Student: The target is a cupin domain-containing protein from unclassified Alphaproteobacteria, possibly just one domain of it: MKGVKDSSGLYEVERRAYHAARPGFRIAELQISPTQKVPWHYHTNVHDTFYVVTGAIRIFLQGPKEEVRLTAGQTYSVPPKRPHLVTNAGDASAVFLVLQGIGEYDFVPLADARTGERGRKNSDVKKSL

The starting design is a 63-residue minibinder: MSEKEKERILKILQQIFKYLEKQGNKDWIDALIEIVEKYKKKYGADEEFDKLLEKLREKKKEQ

Computed backbone of the complex, before any changes:
């Protein structure tokens, strides 16, 4: 088991709340600024379902590579073991829910997420992501 | 103060239910019932909580 059970110390958000957090499922509400992100990670057992409340987010995924933009009321589900990164897609704070389950929660950061974006260096990634 | 927070929570729960109903996803039904019951206990009786519970329990019977 390589993940952690509590991801709250691994990245910064403007606000975090839990509508549910019990064995087998979590519903988190996150508010992120235009420059904050949930770094590259995956979950071993749970699906992540994103639901945007306010603003816009962009989800970058691997296995296969995909980029998804969501605005208020839109959703996207990420299966277990699929790496993804969540960023703000606008210039105002974004509020979204993450429905995480059913299964044992963990947060498995990718090595590239912890050491920077080595594979993105040549793509001229904007500093304001 | 708690009435404003109750209204925000109700709107969020209604949107989650609408999404899951549209998807036909039944894995979350028991979890949502627990959440709505938790917030009903916290904020007291409100017909909107009862409407959500009725809809969720109907969906549970379809499992």
């Amino acid at each position: 088991m390589k993940g952690v059970k509590d991801s709250s110390g691994l990245y910064e958000v403007e606000r975090r709340a839990y509508h549910a957090a019990r064995p087998g499922f979590r519903i988190a509400e996150l508010q992120i600024s235009p420059t904050q992100k949930v770094p590259w990670h995956y979950h071993t057992n749970v699906h992540d379902t994103f639901y945007v409340v306010t603003g816009a987010i962009r989800i970058f995924l691997q296995g296969p590579k995909e980029e998804v933009r969501l605005t208020a009321g839109q959703t996207y589900s990420v299966p277990p073991k699929r790496p993804h990164l969540v960023t703000n897609a606008g210039d105002a704070s974004a509020v979204f829910l993450v429905l995480q389950g059913i299964g044992e929660y963990d947060f498995v950061p990718l090595a590239d997420a912890r050491t920077g974006e080595r594979g993105r260096k040549n793509s001229d990634v904007k500093k304001s992501l | 103060m708690s009435e404003k927070e109750k209204e925000r929570i109700l709107k969020i729960l209604q949107q989650i239910f609408k999404y899951l109903e549209k998807q036909g996803n039944k894995d979350w039904i028991d979890a949502l019932i627990e959440i709505v019951e938790k917030y009903k206990k916290k904020y007291g009786a409100d017909e909107e909580f009862d409407k959500l519970l009725e809809k969720l329990r109907e969906k549970k019977k379809e499992q």

How does it sit?

Tutor: Two helices lie across the target's strands. On helix 1, Ile12, Ile16 and Tyr19 cover a patch including the target's Tyr51 and Leu97. On helix 2, Trp28 rests against the target's Phe25, Ile27 and Leu99. Salt bridges and hydrogen bonds flank this largely hydrophobic center. Every structure and outcome here is computed, not measured.

Student: In the first trial, is binding better with leucine in place of Ile9 on helix 1 and glutamine in place of Trp28, or not?

Tutor: Not. It's predicted to be worse, with no reliable pose. Ile9 only grazes the target's His19, whereas Trp28 covers a broad, greasy surface. Losing that ring is the likelier cause.

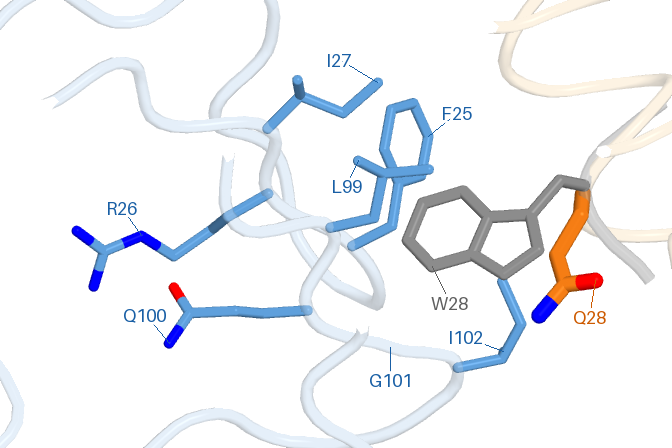
Glutamine in place of Trp28, overlaid on the earlier pose near the target's Phe25 and Leu99, with the old side chain gray, the new orange and target residues blue. The close-ups each come from a single predicted structure, whose polar contacts are dashed; a bond that most other predictions lack is treated as absent in the text.

Student: With threonine in place of Lys11 on helix 1, and leucine in place of Ala31 and aspartate in place of Glu34 on helix 2, is it better, worse or the same?

Tutor: Worse, by prediction, and its placement is uncertain. Lys11 has no steady contact, Ala31 touches the target's Phe25, and Glu34 pairs with the target's Arg22. No single substitution can be blamed.

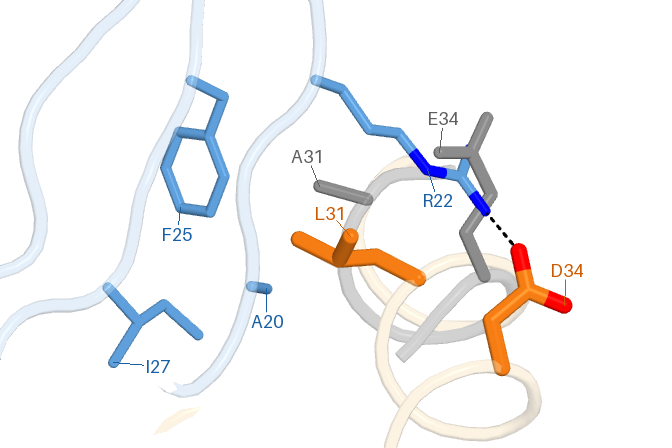
Leucine in place of Ala31 and aspartate in place of Glu34, near the target's Phe25 and Arg22.

Student: Would phenylalanine in place of Tyr19, with leucine in place of Ala31, make the binder better?

Tutor: Probably, yes, and by a lot; this becomes the running best. Phe19 keeps tyrosine's contacts with the target's Thr49, Tyr51 and Thr75 and adds Leu97 and Leu99, while Leu31 still meets Phe25. Shedding the hydroxyl may suit that oily patch, though the substitutions share the credit.

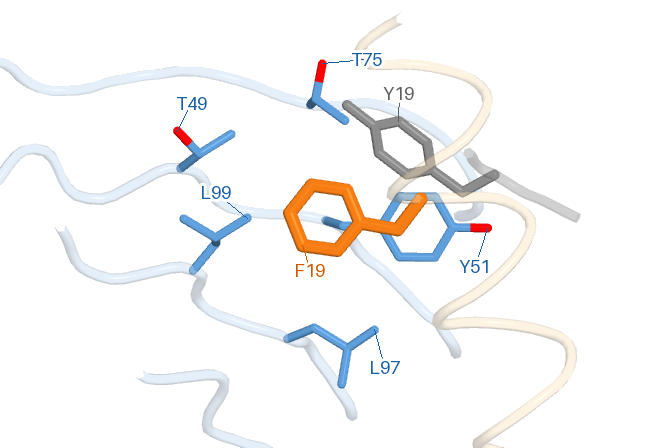
Phenylalanine in place of Tyr19, with the old binder overlaid on the new pose, near the target's Tyr51, Leu97 and Leu99.

Student: Do glutamate in place of Ile12, phenylalanine in place of Leu31 and asparagine in place of Glu34 undermine the running best?

Tutor: Yes, severely; the prediction finds no dependable pose. Ile12 lies against the target's Val53 and Leu97 and near Glu29, a poor setting for a negative charge. Asparagine also gives up the charge that pairs with the target's Arg22, and phenylalanine may crowd Phe25.

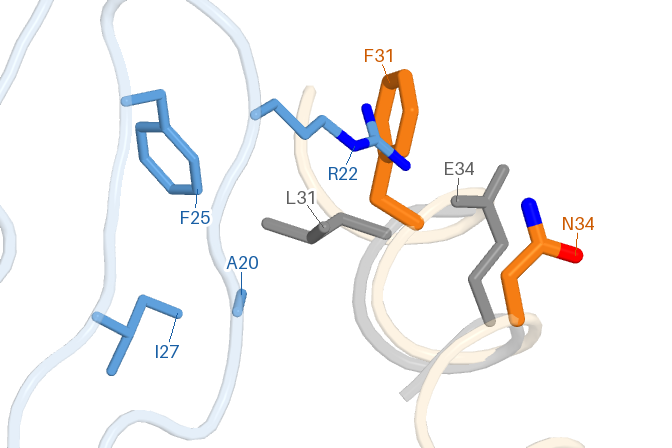
Phenylalanine in place of Leu31 and asparagine in place of Glu34, overlaid on the earlier pose near the target's Phe25 and Arg22.

Student: Which way does affinity shift with glutamine in place of Arg8 on helix 1, and aspartate in place of Glu34 and arginine in place of Lys38 on helix 2?

Tutor: Downward; predicted affinity drops sharply, and the pose is unresolved. Arg8 sits near the target's like-charged Arg15 but forms a salt bridge with Glu29, which glutamine cannot. Lys38 hydrogen-bonds to the target's His19 backbone. Disturbing these links together with Glu34's may be too much.

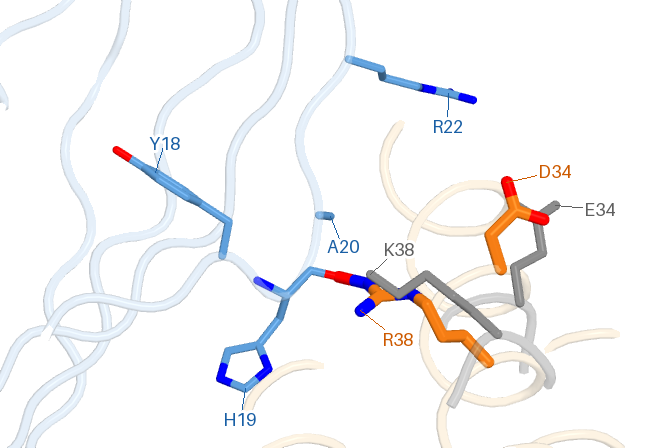
Arginine in place of Lys38 and aspartate in place of Glu34, near the target's His19 and Arg22.

Student: Is binding better with histidine in place of Arg8, tyrosine in place of Ile9 and asparagine in place of Ile12, or not?

Tutor: Not. It's predicted to be far worse, without a trustworthy pose. Mostly neutral histidine is a poor partner for the target's Glu29, and asparagine puts a polar group against Val53 and Leu97. Either could explain it.

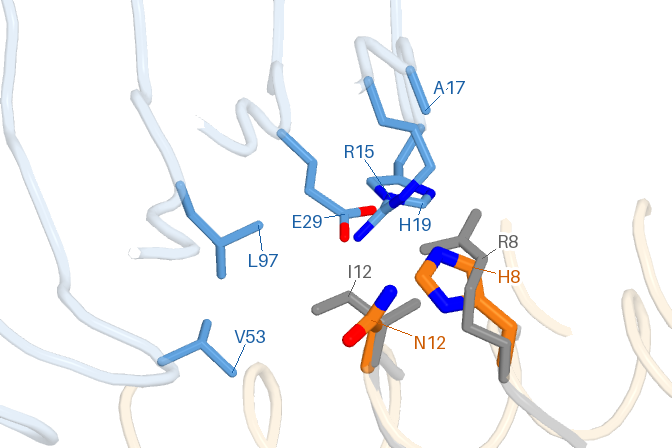
Asparagine in place of Ile12 and histidine in place of Arg8, overlaid on the earlier pose near the target's Glu29 and Leu97.

Student: Is asparagine in place of Gln15 on helix 1, with aspartate in place of Glu34, better, worse or the same?

Tutor: Worse, in the prediction. Both side chains shorten, yet Asn15 keeps the hydrogen bond to the target's Tyr51, and Asp34 the bridge to Arg22. The binder's Lys22 loses touch with the target's Thr75, but the contacts offer no clear explanation.

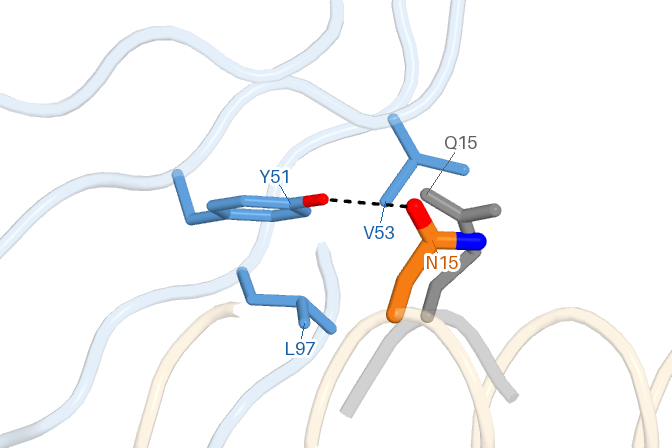
Asparagine in place of Gln15, near the target's Tyr51 and Val53.

Student: Would tryptophan in place of Phe19, and in place of Ile35 on helix 2, improve the binder?

Tutor: Probably not; it looks far worse. Trp19 loses the target's Tyr51 and Leu97, and Trp35 trades Ala20 for His19 and Ile27. The binder's Ile12 also loses contacts, suggesting that the bulky rings displace the helices.

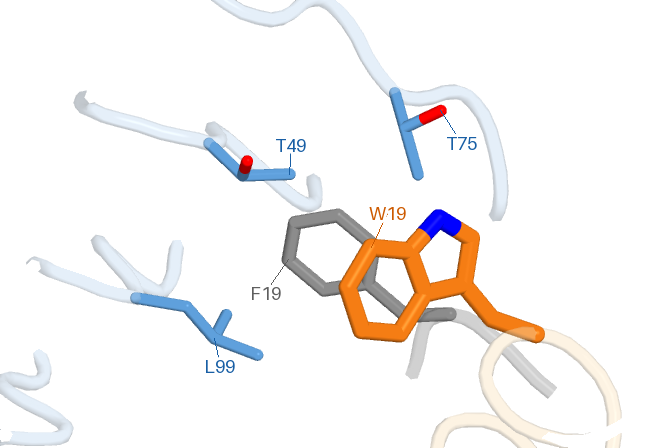
Tryptophan in place of Phe19, with the old binder overlaid on the new pose, near the target's Thr49, Thr75 and Leu99.

Student: Do tryptophan in place of Gln15, serine in place of Ile16 and asparagine in place of Lys38 undermine the running best?

Tutor: Yes, heavily, by prediction, and no convincing pose emerges. Small, polar serine probably cannot cover the target's Leu97 as Ile16 does. The hydrogen bonds to the target's Tyr51 and His19 backbone are also at risk.

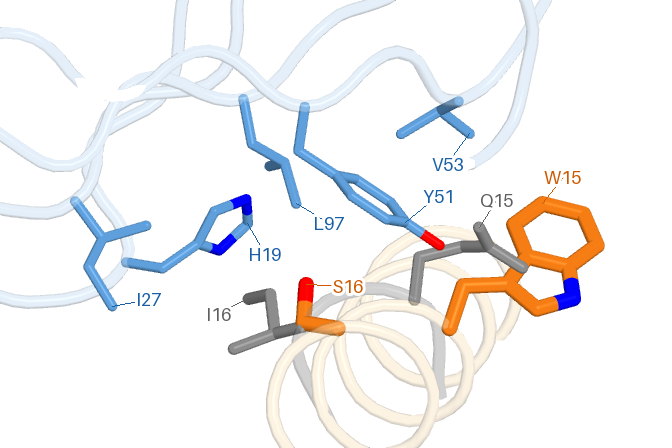
Tryptophan in place of Gln15 and serine in place of Ile16, overlaid on the earlier pose near the target's Tyr51 and Leu97.

Student: Predict the shift in affinity with leucine in place of Ile16, threonine in place of Gln23 on helix 1, and alanine in place of Ile35.

Tutor: Upward; affinity likely rises greatly, making this the running best. Leu16 keeps the target's Leu97 and exchanges His19 for hydrophobic Ile27 and Leu99. Ala35 meets the target's His19 instead of Ala20, and Thr23 drops Gln23's faint contacts. Leucine's shape and alanine's smallness may let the helices settle, but neither is tested alone.

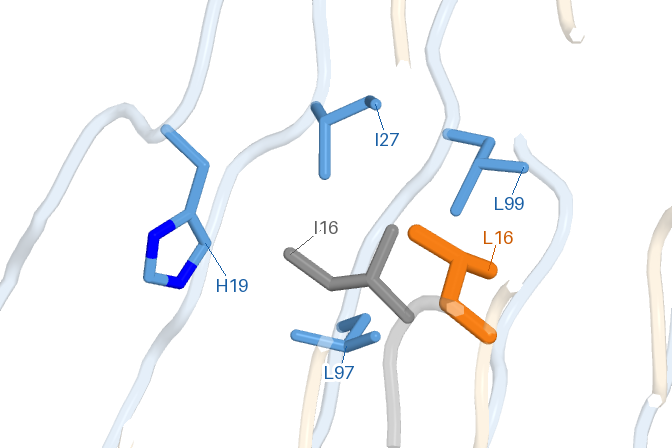
Leucine in place of Ile16, near the target's Ile27, Leu97 and Leu99.

Student: On this design, is binding better with asparagine in place of Gln15 and aspartate in place of Glu34, or not?

Tutor: Better, yes, as predicted, so both carry forward. Asn15 only brushes the target's Tyr51, which Gln15 rested against, and Asp34 keeps the bridge to Arg22. The contacts don't explain the gain. This same pair fared worse earlier, so its effect depends on the surrounding design.

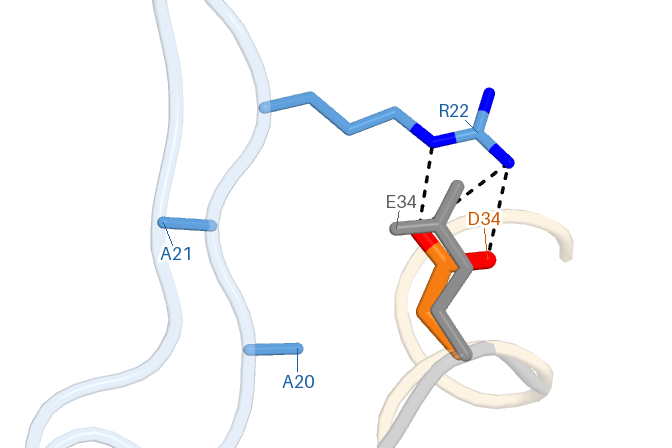
Aspartate in place of Glu34, near the target's Arg22.

Student: With methionine in place of Leu13 on helix 1, and glutamate in place of Asp27 and phenylalanine in place of Trp28 on helix 2, is it better, worse or the same?

Tutor: About the same, by prediction, so the running best stays. Met13 newly reaches the target's His19, and Glu27 keeps aspartate's contacts with Phe25 and Ile102. Phe28 retains tryptophan's partners except the target's Arg26, so a smaller aromatic ring seems adequate.

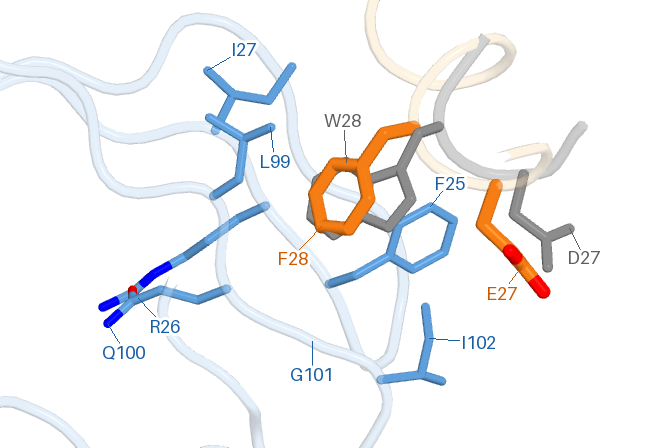
Phenylalanine in place of Trp28 and glutamate in place of Asp27, near the target's Phe25 and Ile102.

Student: Would leucine in place of Lys18 on helix 1, phenylalanine in place of Trp28 and glycine in place of Tyr39 on helix 2 improve it?

Tutor: Probably not; it looks far worse. Position 18 has no steady contact either way. Glycine removes Tyr39's packing and hydrogen bond with the target's His19, Lys38 loses its backbone bond, and Phe28 holds only the target's Leu99. Since Phe28 was just tolerated, I suspect glycine, which also destabilizes helices.

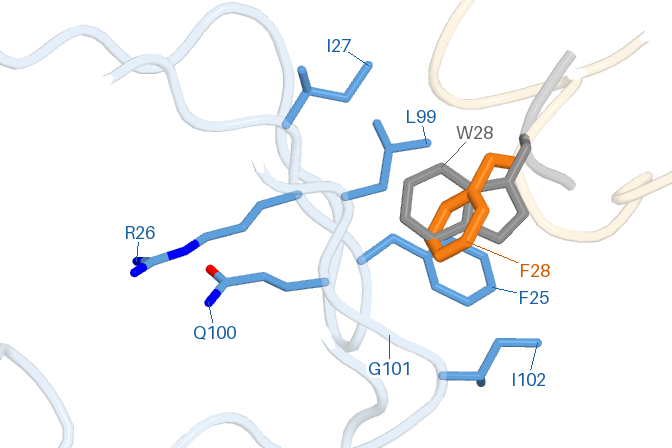
Phenylalanine in place of Trp28, near the target's Phe25, Ile27 and Leu99.

Student: Do just methionine in place of Leu13 and phenylalanine in place of Trp28 undermine the running best?

Tutor: No, the variant is predicted to keep pace, though it isn't adopted. Met13 touches the target's His19, and Phe28 covers Phe25, Ile27, Leu99 and Gln100. That strengthens the suspicion about glycine.

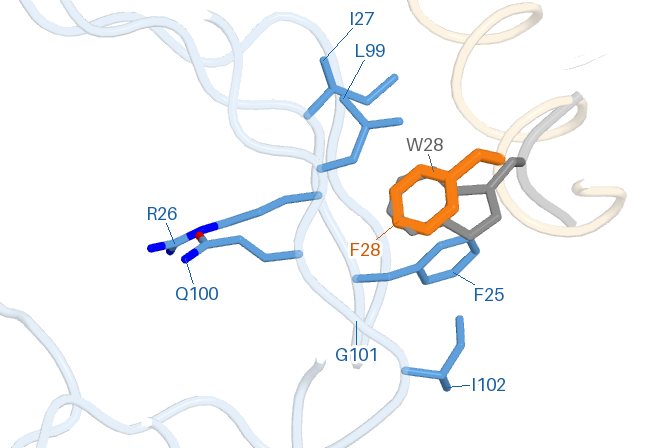
Phenylalanine in place of Trp28, near the target's Phe25, Leu99 and Gln100.

Student: Which way does affinity move with phenylalanine in place of Ile12, isoleucine in place of Leu31 and asparagine in place of Leu32 on helix 2?

Tutor: Downward; it likely drops steeply, with no settled pose. Leu31 now nestles among the target's Ala20, Arg22, Phe25 and Ile27, where isoleucine's earlier branch may fit poorly. Phenylalanine may crowd the target's Val53 and Leu97. Leu32 hardly meets the target but could support the binder's fold.

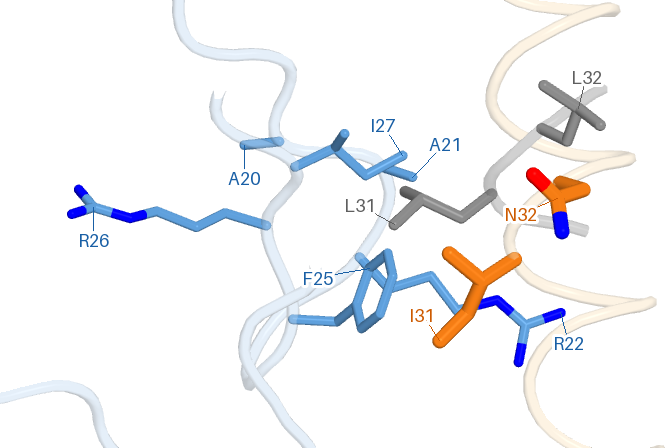
Isoleucine in place of Leu31 and asparagine in place of Leu32, near the target's Phe25 and Ile27.

Student: Is binding better with glutamate in place of Asp27 and lysine in place of Glu58 on helix 3, or not?

Tutor: Not better; it's predicted to be about unchanged, so neither is kept. Either acid at position 27 touches the target's Phe25 and Ile102, and position 58 makes no steady contact with either charge.

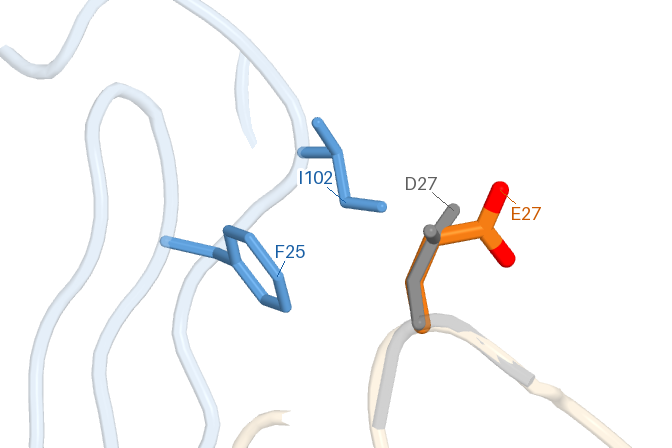
Glutamate in place of Asp27, near the target's Phe25 and Ile102.

Student: Is methionine in place of Asn25 in a loop, with tyrosine in place of Arg57 on helix 3, better, worse or the same?

Tutor: Much the same, by prediction, so the running best stands. Met25 gains only a glancing touch on the target's Thr49 and Leu99, while the binder's Asp27 loses the target's Phe25. Position 57 stays out of steady contact.

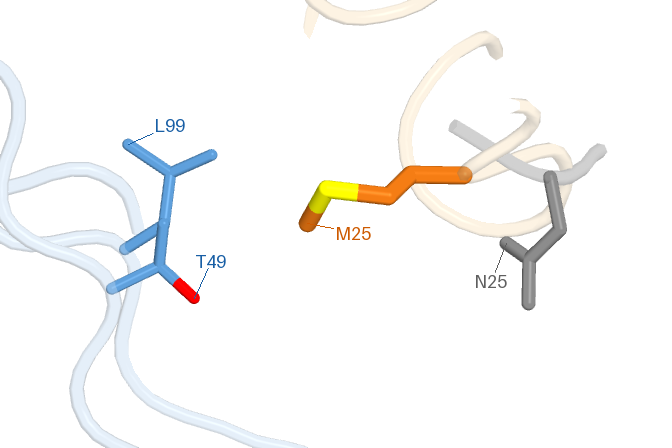
Methionine in place of Asn25, near the target's Thr49 and Leu99.

Student: Which design is best overall?

Tutor: The one carrying Asn15, Leu16, Phe19, Thr23, Leu31, Asp34 and Ala35, predicted to bind far better than the start, with a confident interface: MSEKEKERILKILQNLFKFLEKTGNKDWIDLLIDAVEKYKKKYGADEEFDKLLEKLREKKKEQ

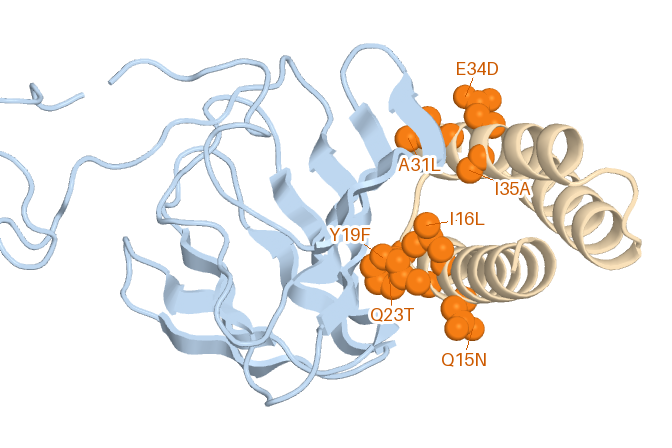
The final complex, with the target pale blue, the binder pale orange and side chains that differ from the start as orange spheres.

Student: What does this target want from a binder?

Tutor: The predictions favor closely fitted hydrophobic side chains: Ile12 and Leu16 over the target's Leu97, Phe19 against its Tyr51, and Leu31 and an aromatic ring at 28 beside its Phe25 and Ile27, with small alanine at 35. Around them, they favor Arg8 paired with the target's Glu29, an acid at 34 facing its Arg22, and Lys38 and Tyr39 hydrogen-bonded to its His19. Though substitutions always came in groups, the predictions argue against polar residues at 12, 16 or 28, added bulk at 12, 19 or 35, and glycine at 39.